A phenylalanine, set among the valines and leucines of a helical surface, is the most distinctive residue of the site considered here. It belongs to a CBS domain-containing protein from a Nitrososphaerota archaeon, and the binder was a 78-residue helical miniprotein. All structures and outcomes below are predictions from a structural model, plausible but not verified by experiment.

The target sequence, possibly one domain of the protein, was: MIFVRDIMTRRVKTIGPERTLREAARAMTKSKIGSIVVVEGKPVGIVTEGDVLRAVGRGLDPNKTRVGALMSRKLVTITPDEKLENAAKLMAEAHVKKLPVMEGGKLIGIVTQTDIVDSSFDLVTSLKEMVRARYRPPDFQP

The starting binder was: MEEFLEVMLELLKQGLGSPAITQIVLKHYLKKYDPELGEEFEEKIKEAKNEEESKKVIIEYLKKLIKVLREMRERENQ

In silico complex, binder last:
């Protein structure tokens, strides 16, 4: 049984809604993330690489356009005690790639589809390595 | 790569895996390796009326992705 707290990122990168799209893009690039949680006291939205690309495609100036003007305000969150499968279901139902993790009204982490992919890959890979290291039939020594 | 997906397929068929998690993994790798097949998957999964139909679609397309990856690996080894 894997829970959201088992794979979530605790160092959540955030940005204020008053910051520019250029600053958001720079933060995403530096942290190698495709979206960033917008916080004004509490989480209020998410801005994505797609939002930045759409803004540039519309001719908006990234140095003058505020994150708050373009962020998605449809914020879907989850608790750390939730099962990972339910996080995956919620992402699919809400059509989101990231879920801010909330506990007691506070942002304590973020879980993403990429985290689910990486966690699934790492788990399978680790099990294969553990099986290879532990289980070697004695009859097959050269 | 393909071995990882084969393990996920077997877990799902045995009722030990998560269809929702597998769907996310499948979407990710289809987008990476065969975007047109990924678009087919997205359309078929939207048409699924319940979790059982969704699981069948996930299994079907996971098998297809494994085949795509196997064929790509064989070409690289030439």
């Amino acid at each position: 049984m894997i829970f959201v707290r088992d794979i979530m990122t605790r160092r959540v990168k955030t940005i204020g809604p008053e910051r520019t799209l250029r600053e958001a893009a720079r933060a995403m690039t530096k942290s190698k993330i495709g979206s960033i949680v917008v916080v004004e006291g509490k989480p209020v939205g998410i801005v994505t690489e797609g939002d930045v690309l759409r803004a540039v495609g519309r001719g908006l100036d990234p140095n003058k356009t505020r994150v708050g003007a373009l962020m998605s305000r449809k914020l879907v969150t989850i608790t750390p005690d939730e099962k990972l499968e339910n996080a995956a279901k919620l992402m699919a139902e809400a059509h989101v790639k990231k879920l801010p993790v909330m506990e007691g009204g506070k942002l304590i982490g973020i879980v993403t589809q990429t985290d689910i992919v990486d966690s699934s890959f790492d788990l399978v890979t680790s099990l294969k390595e553990m099986v290879r290291a532990r289980y070697r039939p004695p009859d097959f020594q050269p | 790569m393909e071995e990882f997906l084969e393990v996920m397929l077997e877990l799902l068929k045995q009722g030990l895996g998560s269809p929702a998690i597998t769907q996310i993994v499948l979407k990710h790798y289809l987008k990476k390796y065969d975007p047109e097949l990924g678009e087919e998957f997205e359309e078929k999964i939207k048409e699924a009326k319940n979790e059982e139909e969704s699981k069948k679609v996930i299994i079907e397309y996971l098998k297809k992705l494994i085949k795509v990856l196997r064929e790509m690996r064989e070409r690289e080894n030439q």

At the outset, Phe4 and Val7 of the binder's first helix lay against the target's Val124, with Phe4 also reaching Ser120 and Phe121. From the second helix, Ala20, Ile21 and Ile24 covered a patch around the target's Leu84, Ala88 and Ile116, while Val25, His28 and Tyr29 met its Val117. Each trial mutated the best design so far, called the parent sequence, and was compared with it.

Trial 1 changed glutamate 3 to arginine and valine 7 to alanine, and came out far ahead in the prediction. Glu3 had only grazed the target's Lys128, and Arg3 made no lasting contact. Position 7 shifted from the target's Val124 to Lys128, and a like-charge approach to its Lys97 passed from binder Lys31 to Lys27. A smaller residue may have let the helix settle better, but these contacts hardly explain so large a gain. Both mutations entered the parent sequence.

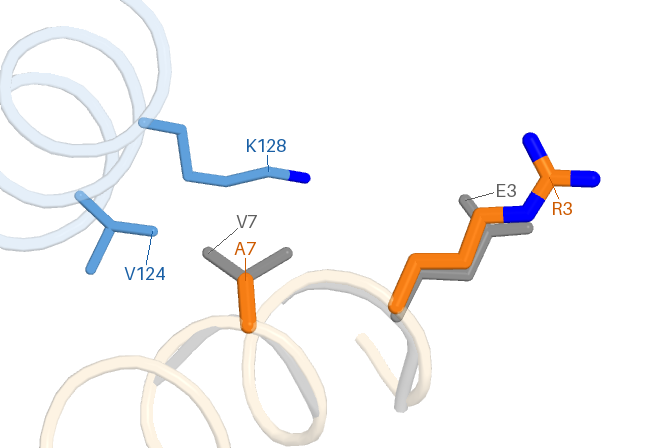
Valine 7 to alanine and glutamate 3 to arginine near the target's Val124 and Lys128, with the old binder laid onto the new pose (old side chains gray, new orange, target residues blue). Each close-up shows one of several predicted models, with close polar atoms joined by dashes; a bond that most other predictions lack is treated as absent in the text.

In trial 2, phenylalanine 4 to threonine with leucine 11 to alanine was predicted to weaken binding. Thr4 lost the target's Phe121, and Ala11 kept only Leu127 of the Val124, Leu127 and Lys128 that leucine had covered. New contacts from binder Gln14 and Leu16 to the target's Arg134 apparently could not repay the lost hydrophobic packing.

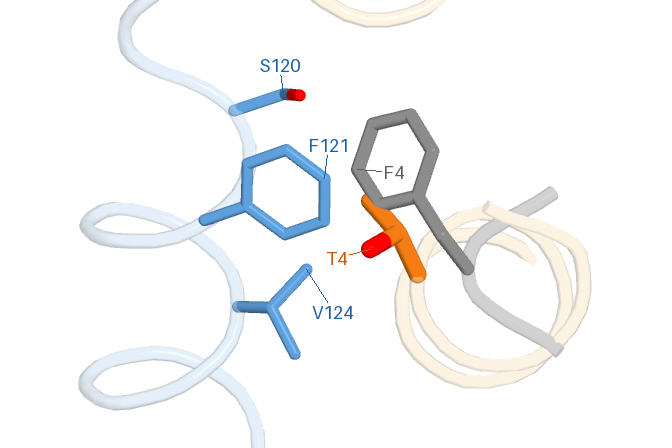
Phenylalanine 4 to threonine beside the target's Ser120, Phe121 and Val124.

Trial 3, phenylalanine 4 to glutamine and alanine 7 to methionine, also fell behind in the prediction. Gln4 touched the target's Phe121 but gave up Ser120 and Val124. Although Met7 reached Val124, and binder Leu5 and Met8 met Phe121, these flexible chains were probably poor substitutes for a broad aromatic ring.

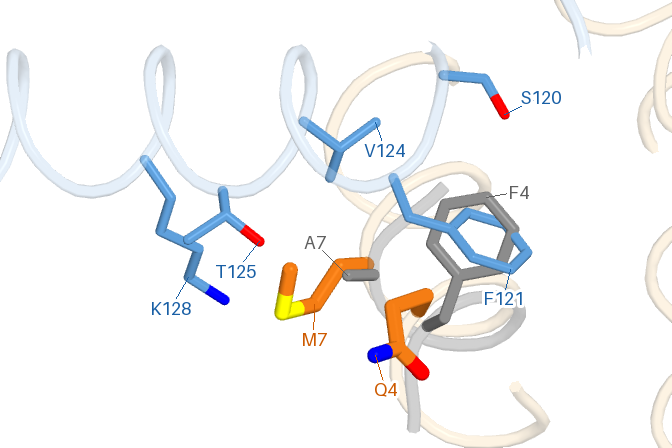
Phenylalanine 4 to glutamine and alanine 7 to methionine near the target's Phe121, Val124 and Lys128.

Trial 4 changed leucine 16 to tyrosine and isoleucine 21 to leucine, a pair predicted to be tolerated, with little change. Tyr16 still rested on the target's Val131, and Leu21 retained Leu84, Glu85, Ile116 and Leu123, as suits an isomer of equal volume. The parent sequence was kept.

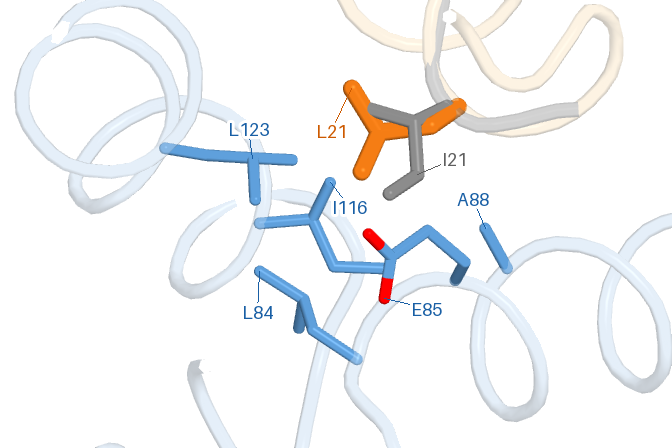
Isoleucine 21 to leucine among the target's Leu84, Glu85, Ile116 and Leu123.

Leucine 11 to phenylalanine and valine 25 to glutamine, in trial 5, were predicted to be severely damaging. The variant could not be placed reliably on the target, so its contacts were unknown. The ring may have crowded the target's Val124 and Leu127, or the polar amide may have been ill suited to its Val117.

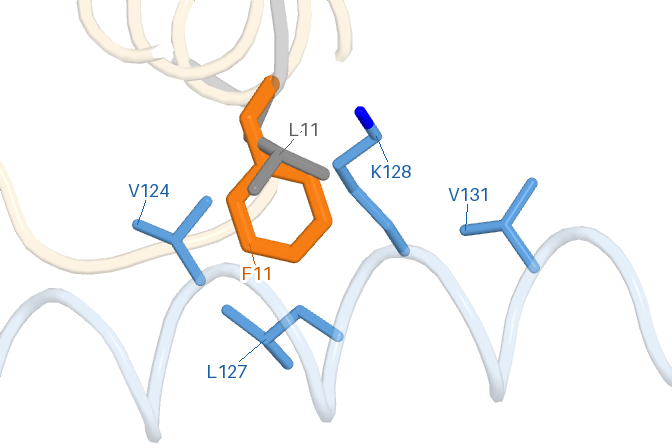
Leucine 11 to phenylalanine near the target's Val124, Leu127 and Lys128, with the variant laid onto the earlier design's pose.

With methionine 8 to serine and valine 25 to glutamate, trial 6 was predicted to bind much more weakly. Ser8 scarcely reached the target's Val124, against which methionine had packed. Glu25 left the target's Val117 and hydrogen-bonded to Ser120, a bond that presumably did not offset two lost nonpolar contacts and the cost of desolvating a carboxylate.

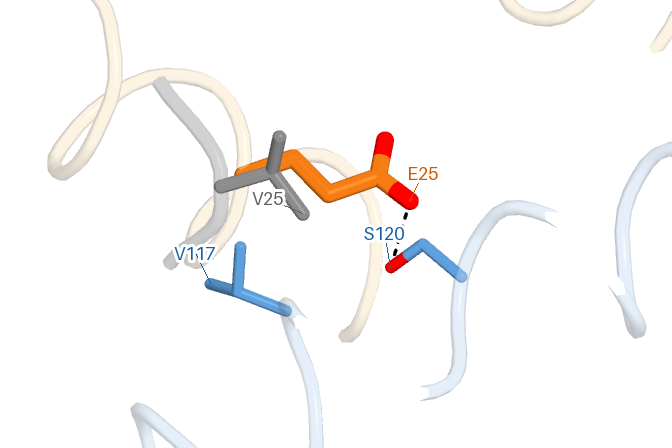
Valine 25 to glutamate beside the target's Val117 and Ser120.

Trial 7 combined alanine 20 to phenylalanine, valine 25 to isoleucine and tyrosine 29 to alanine, and finished far behind in the prediction. Phe20 met the same target residues as alanine, Ala88 and Lys89, despite its bulk. Ile25 moved to Ser120 and Ala29 lost touch, stripping the target's Val117 of two partners. Binder Leu11 also lost Val124, suggesting that the disturbance spread to the first helix.

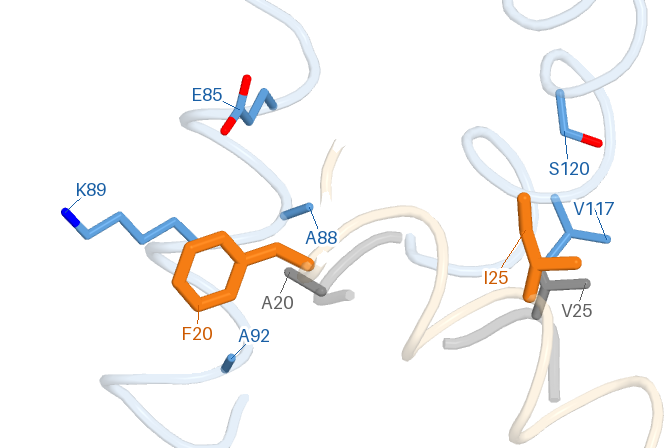
Alanine 20 to phenylalanine and valine 25 to isoleucine near the target's Ala88, Lys89, Val117 and Ser120.

In trial 8, isoleucine 21 to leucine and isoleucine 24 to serine gave a large predicted loss of binding. No dependable arrangement of the complex emerged. Since Leu21 had been tolerated in trial 4, suspicion fell on Ser24, which was probably too small and polar to cover the target's Ala88, Gln113 and Ile116.

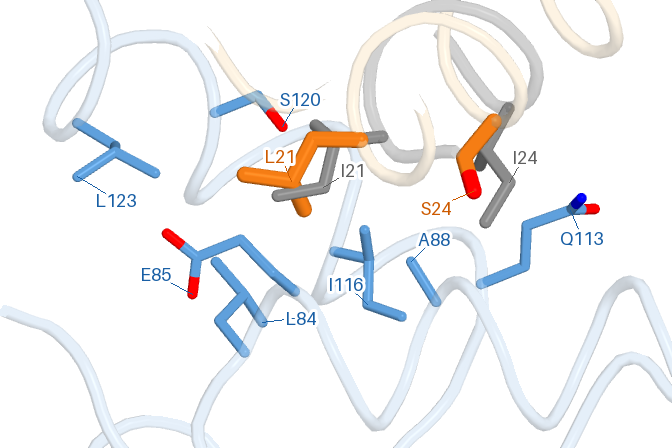
Isoleucine 21 to leucine and isoleucine 24 to serine near the target's Leu84, Ala88, Gln113 and Ile116.

Trial 9, isoleucine 24 to valine and valine 25 to alanine, was likewise predicted to be very damaging. The binder's position became uncertain. Both residues stayed nonpolar, so the likely cost was volume lost over the target's Ile116 and Val117.

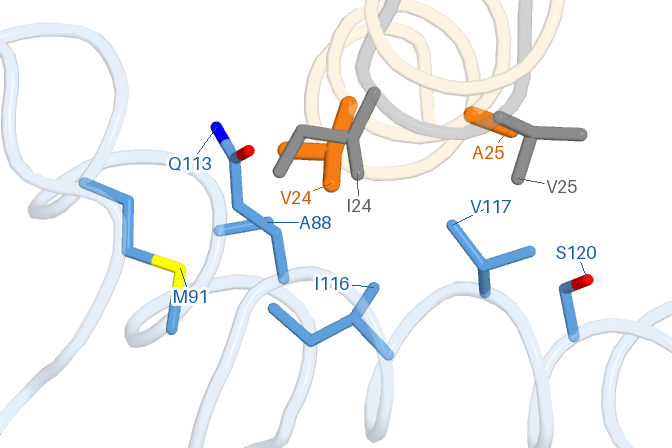
Isoleucine 24 to valine and valine 25 to alanine beside the target's Gln113, Ile116 and Val117.

Alanine 7 to arginine and methionine 8 to serine put trial 10 far behind in the prediction. No convincing complex formed. Arginine would have brought a positive charge close to the target's Lys128, while serine, as in trial 6, would have offered little to its Val124.

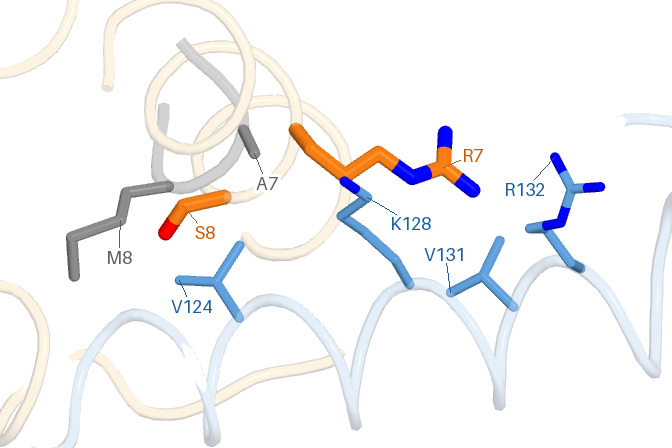
Alanine 7 to arginine and methionine 8 to serine near the target's Val124 and Lys128.

Trial 11 changed phenylalanine 4 to isoleucine, leucine 11 to arginine and isoleucine 21 to valine, and was predicted to bind far more weakly. The docking was unresolved. Two hydrophobic anchors had shrunk and a third had become cationic beside the target's Lys128, and any of these could have been responsible.

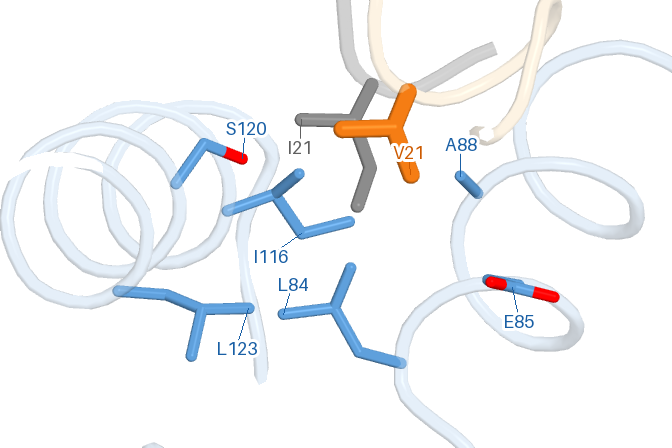
Isoleucine 21 to valine among the target's Leu84, Ile116 and Leu123.

For trial 12, alanine 20 to aspartate with isoleucine 21 to phenylalanine, the predicted damage was again large. The model found no trustworthy placement. Aspartate might have paired with the target's Lys89, but would also have lain near Glu85 and against nonpolar Ala88, and the ring may have overfilled a space that accepted leucine.

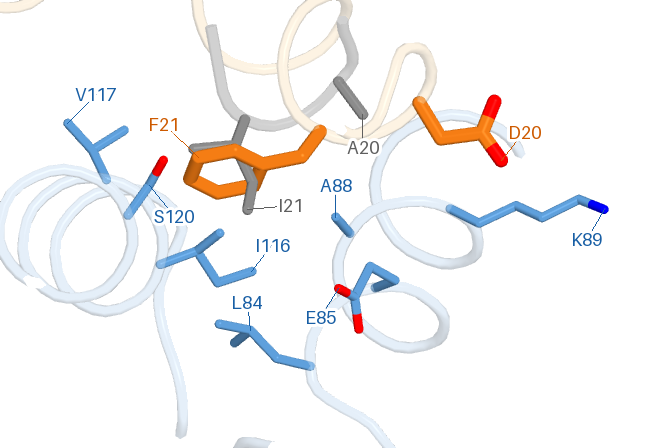
Isoleucine 21 to phenylalanine and alanine 20 to aspartate near the target's Leu84, Glu85, Ala88 and Lys89.

Trial 13 introduced isoleucine 21 to lysine and valine 25 to phenylalanine, and predicted binding fell steeply. With no settled complex to inspect, the plausible causes were a charge forced among the target's Leu84, Ile116 and Leu123, and excess bulk at its Val117.

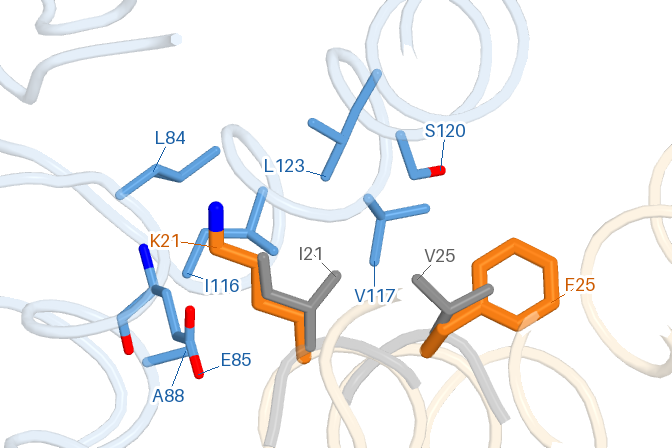
Isoleucine 21 to lysine and valine 25 to phenylalanine near the target's Leu84, Ile116 and Val117, with the variant laid onto the earlier design's pose.

In trial 14, alanine 20 to valine, isoleucine 24 to valine and valine 25 to tyrosine came out far behind in the prediction. The binding geometry was again undefined. All three mutations reshaped the face presented to the target's Ala88, Ile116 and Val117, suggesting that hydrophobicity could not stand in for fit.

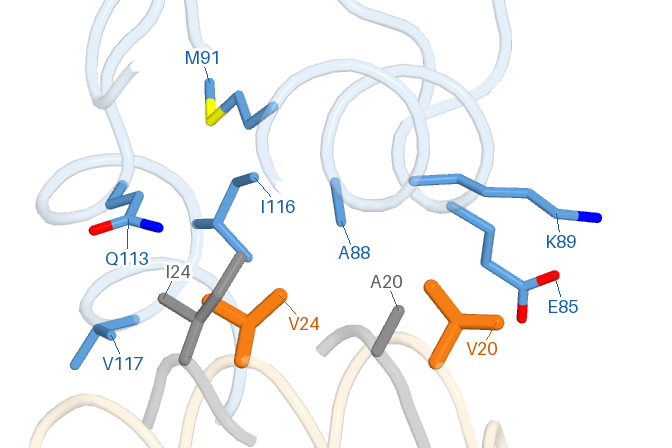
Isoleucine 24 to valine and alanine 20 to valine near the target's Ala88, Lys89 and Ile116.

Trial 15, alanine 7 to asparagine and glycine 17 to isoleucine, was predicted to bind more tightly. Asn7 kept the contact with the target's Lys128. Gly17, in the loop between the binder's first two helices, had made no stable contact, whereas Ile17 packed against the target's Leu123 and Leu127. This added hydrophobic contact was the likelier source of the gain, although the mutations were not separated and binder Ile21 lost Ile116. Both passed into the parent sequence.

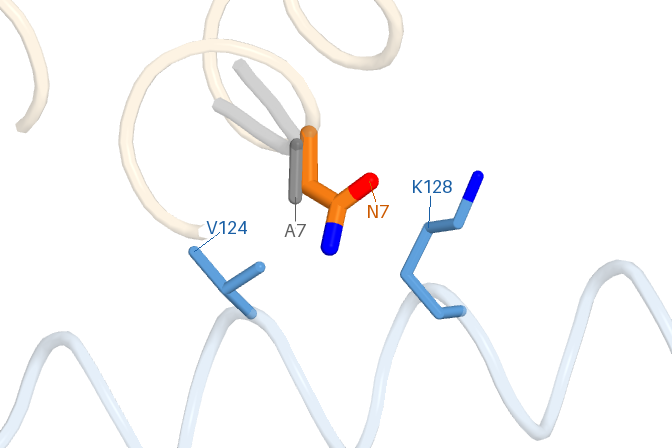
Alanine 7 to asparagine beside the target's Val124 and Lys128.

Trial 16 returned arginine 3 to glutamate and changed glycine 15 to tryptophan and isoleucine 58 to methionine, a combination predicted to be advantageous. Positions 3 and 58 stayed clear of the target, as Gly15 had. Trp15 lay against Phe140, Gln141 and Pro142 in the target's C-terminal tail and formed a backbone-to-backbone hydrogen bond with Phe140. Binder Ser18 and Pro19 also gained Phe140, and Leu16 gained Pro137. The broad indole probably helped to secure this tail, though it was never tested alone. All three mutations were carried forward.

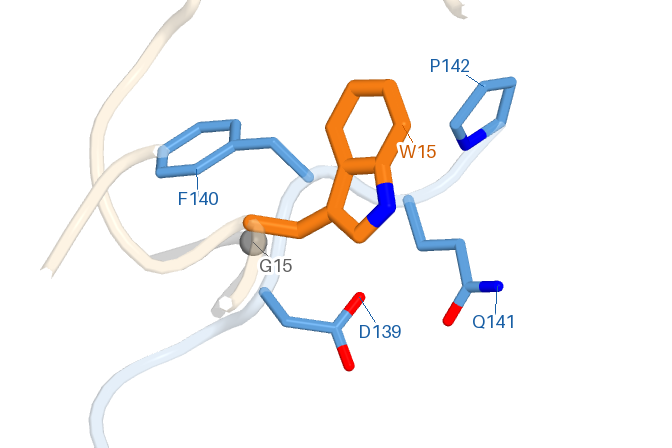
Glycine 15 to tryptophan beside the target's Asp139, Phe140, Gln141 and Pro142.

In trial 17, leucine 11 to phenylalanine and leucine 16 to phenylalanine were predicted to weaken binding greatly. The binder sat differently: Phe11 met the target's Leu123 and Met130 instead of Val124, Leu127 and Lys128, and Phe16 lost leucine's hold on Pro137 and Asp139. Together with trial 5, this suggested that a ring fitted poorly at position 11.

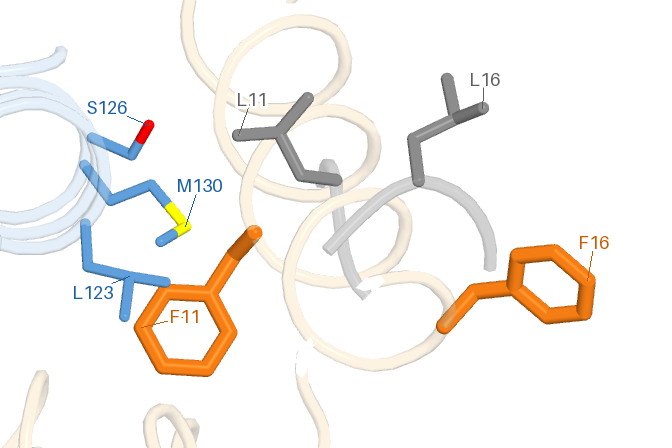
Leucine 11 and leucine 16 to phenylalanine, with the target's Leu123, Ser126 and Met130 and the old binder laid onto the new pose.

The best design overall was that of trial 16, which was far ahead of the start in the prediction and had a confidently modelled interface. Its net mutations were valine 7 to asparagine, glycine 15 to tryptophan, glycine 17 to isoleucine and isoleucine 58 to methionine.

Its sequence was: MEEFLENMLELLKQWLISPAITQIVLKHYLKKYDPELGEEFEEKIKEAKNEEESKKVMIEYLKKLIKVLREMRERENQ

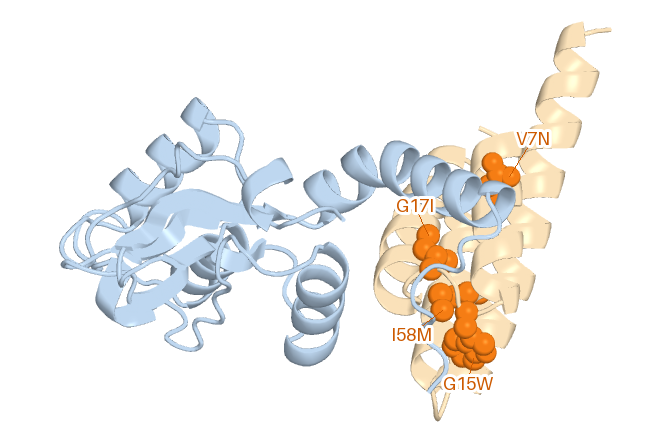
The final complex, with the target pale blue, the binder pale orange and side chains that differ from the start as orange spheres.

Although the mutations always came in groups, the predictions favored a consistent pattern. On the binder's first helix, they favored an aromatic residue at position 4 against the target's Phe121, methionine at 8 and leucine at 11 over its Val124, and a compact, uncharged residue at 7 beside its Lys128. On the second, they favored alanine at 20, isoleucine or leucine at 21, isoleucine at 24, valine at 25 and tyrosine at 29, matched to the surface from the target's Leu84 and Ala88 to Ile116 and Val117. In the connecting loop, they favored isoleucine at 17 for the target's Leu123 and Leu127, and tryptophan at 15 with leucine at 16 for the tail around its Phe140. They disfavored shrinking the hydrophobic anchors, placing charged or polar groups among them, and introducing rings at binder positions 11, 20, 21 or 25.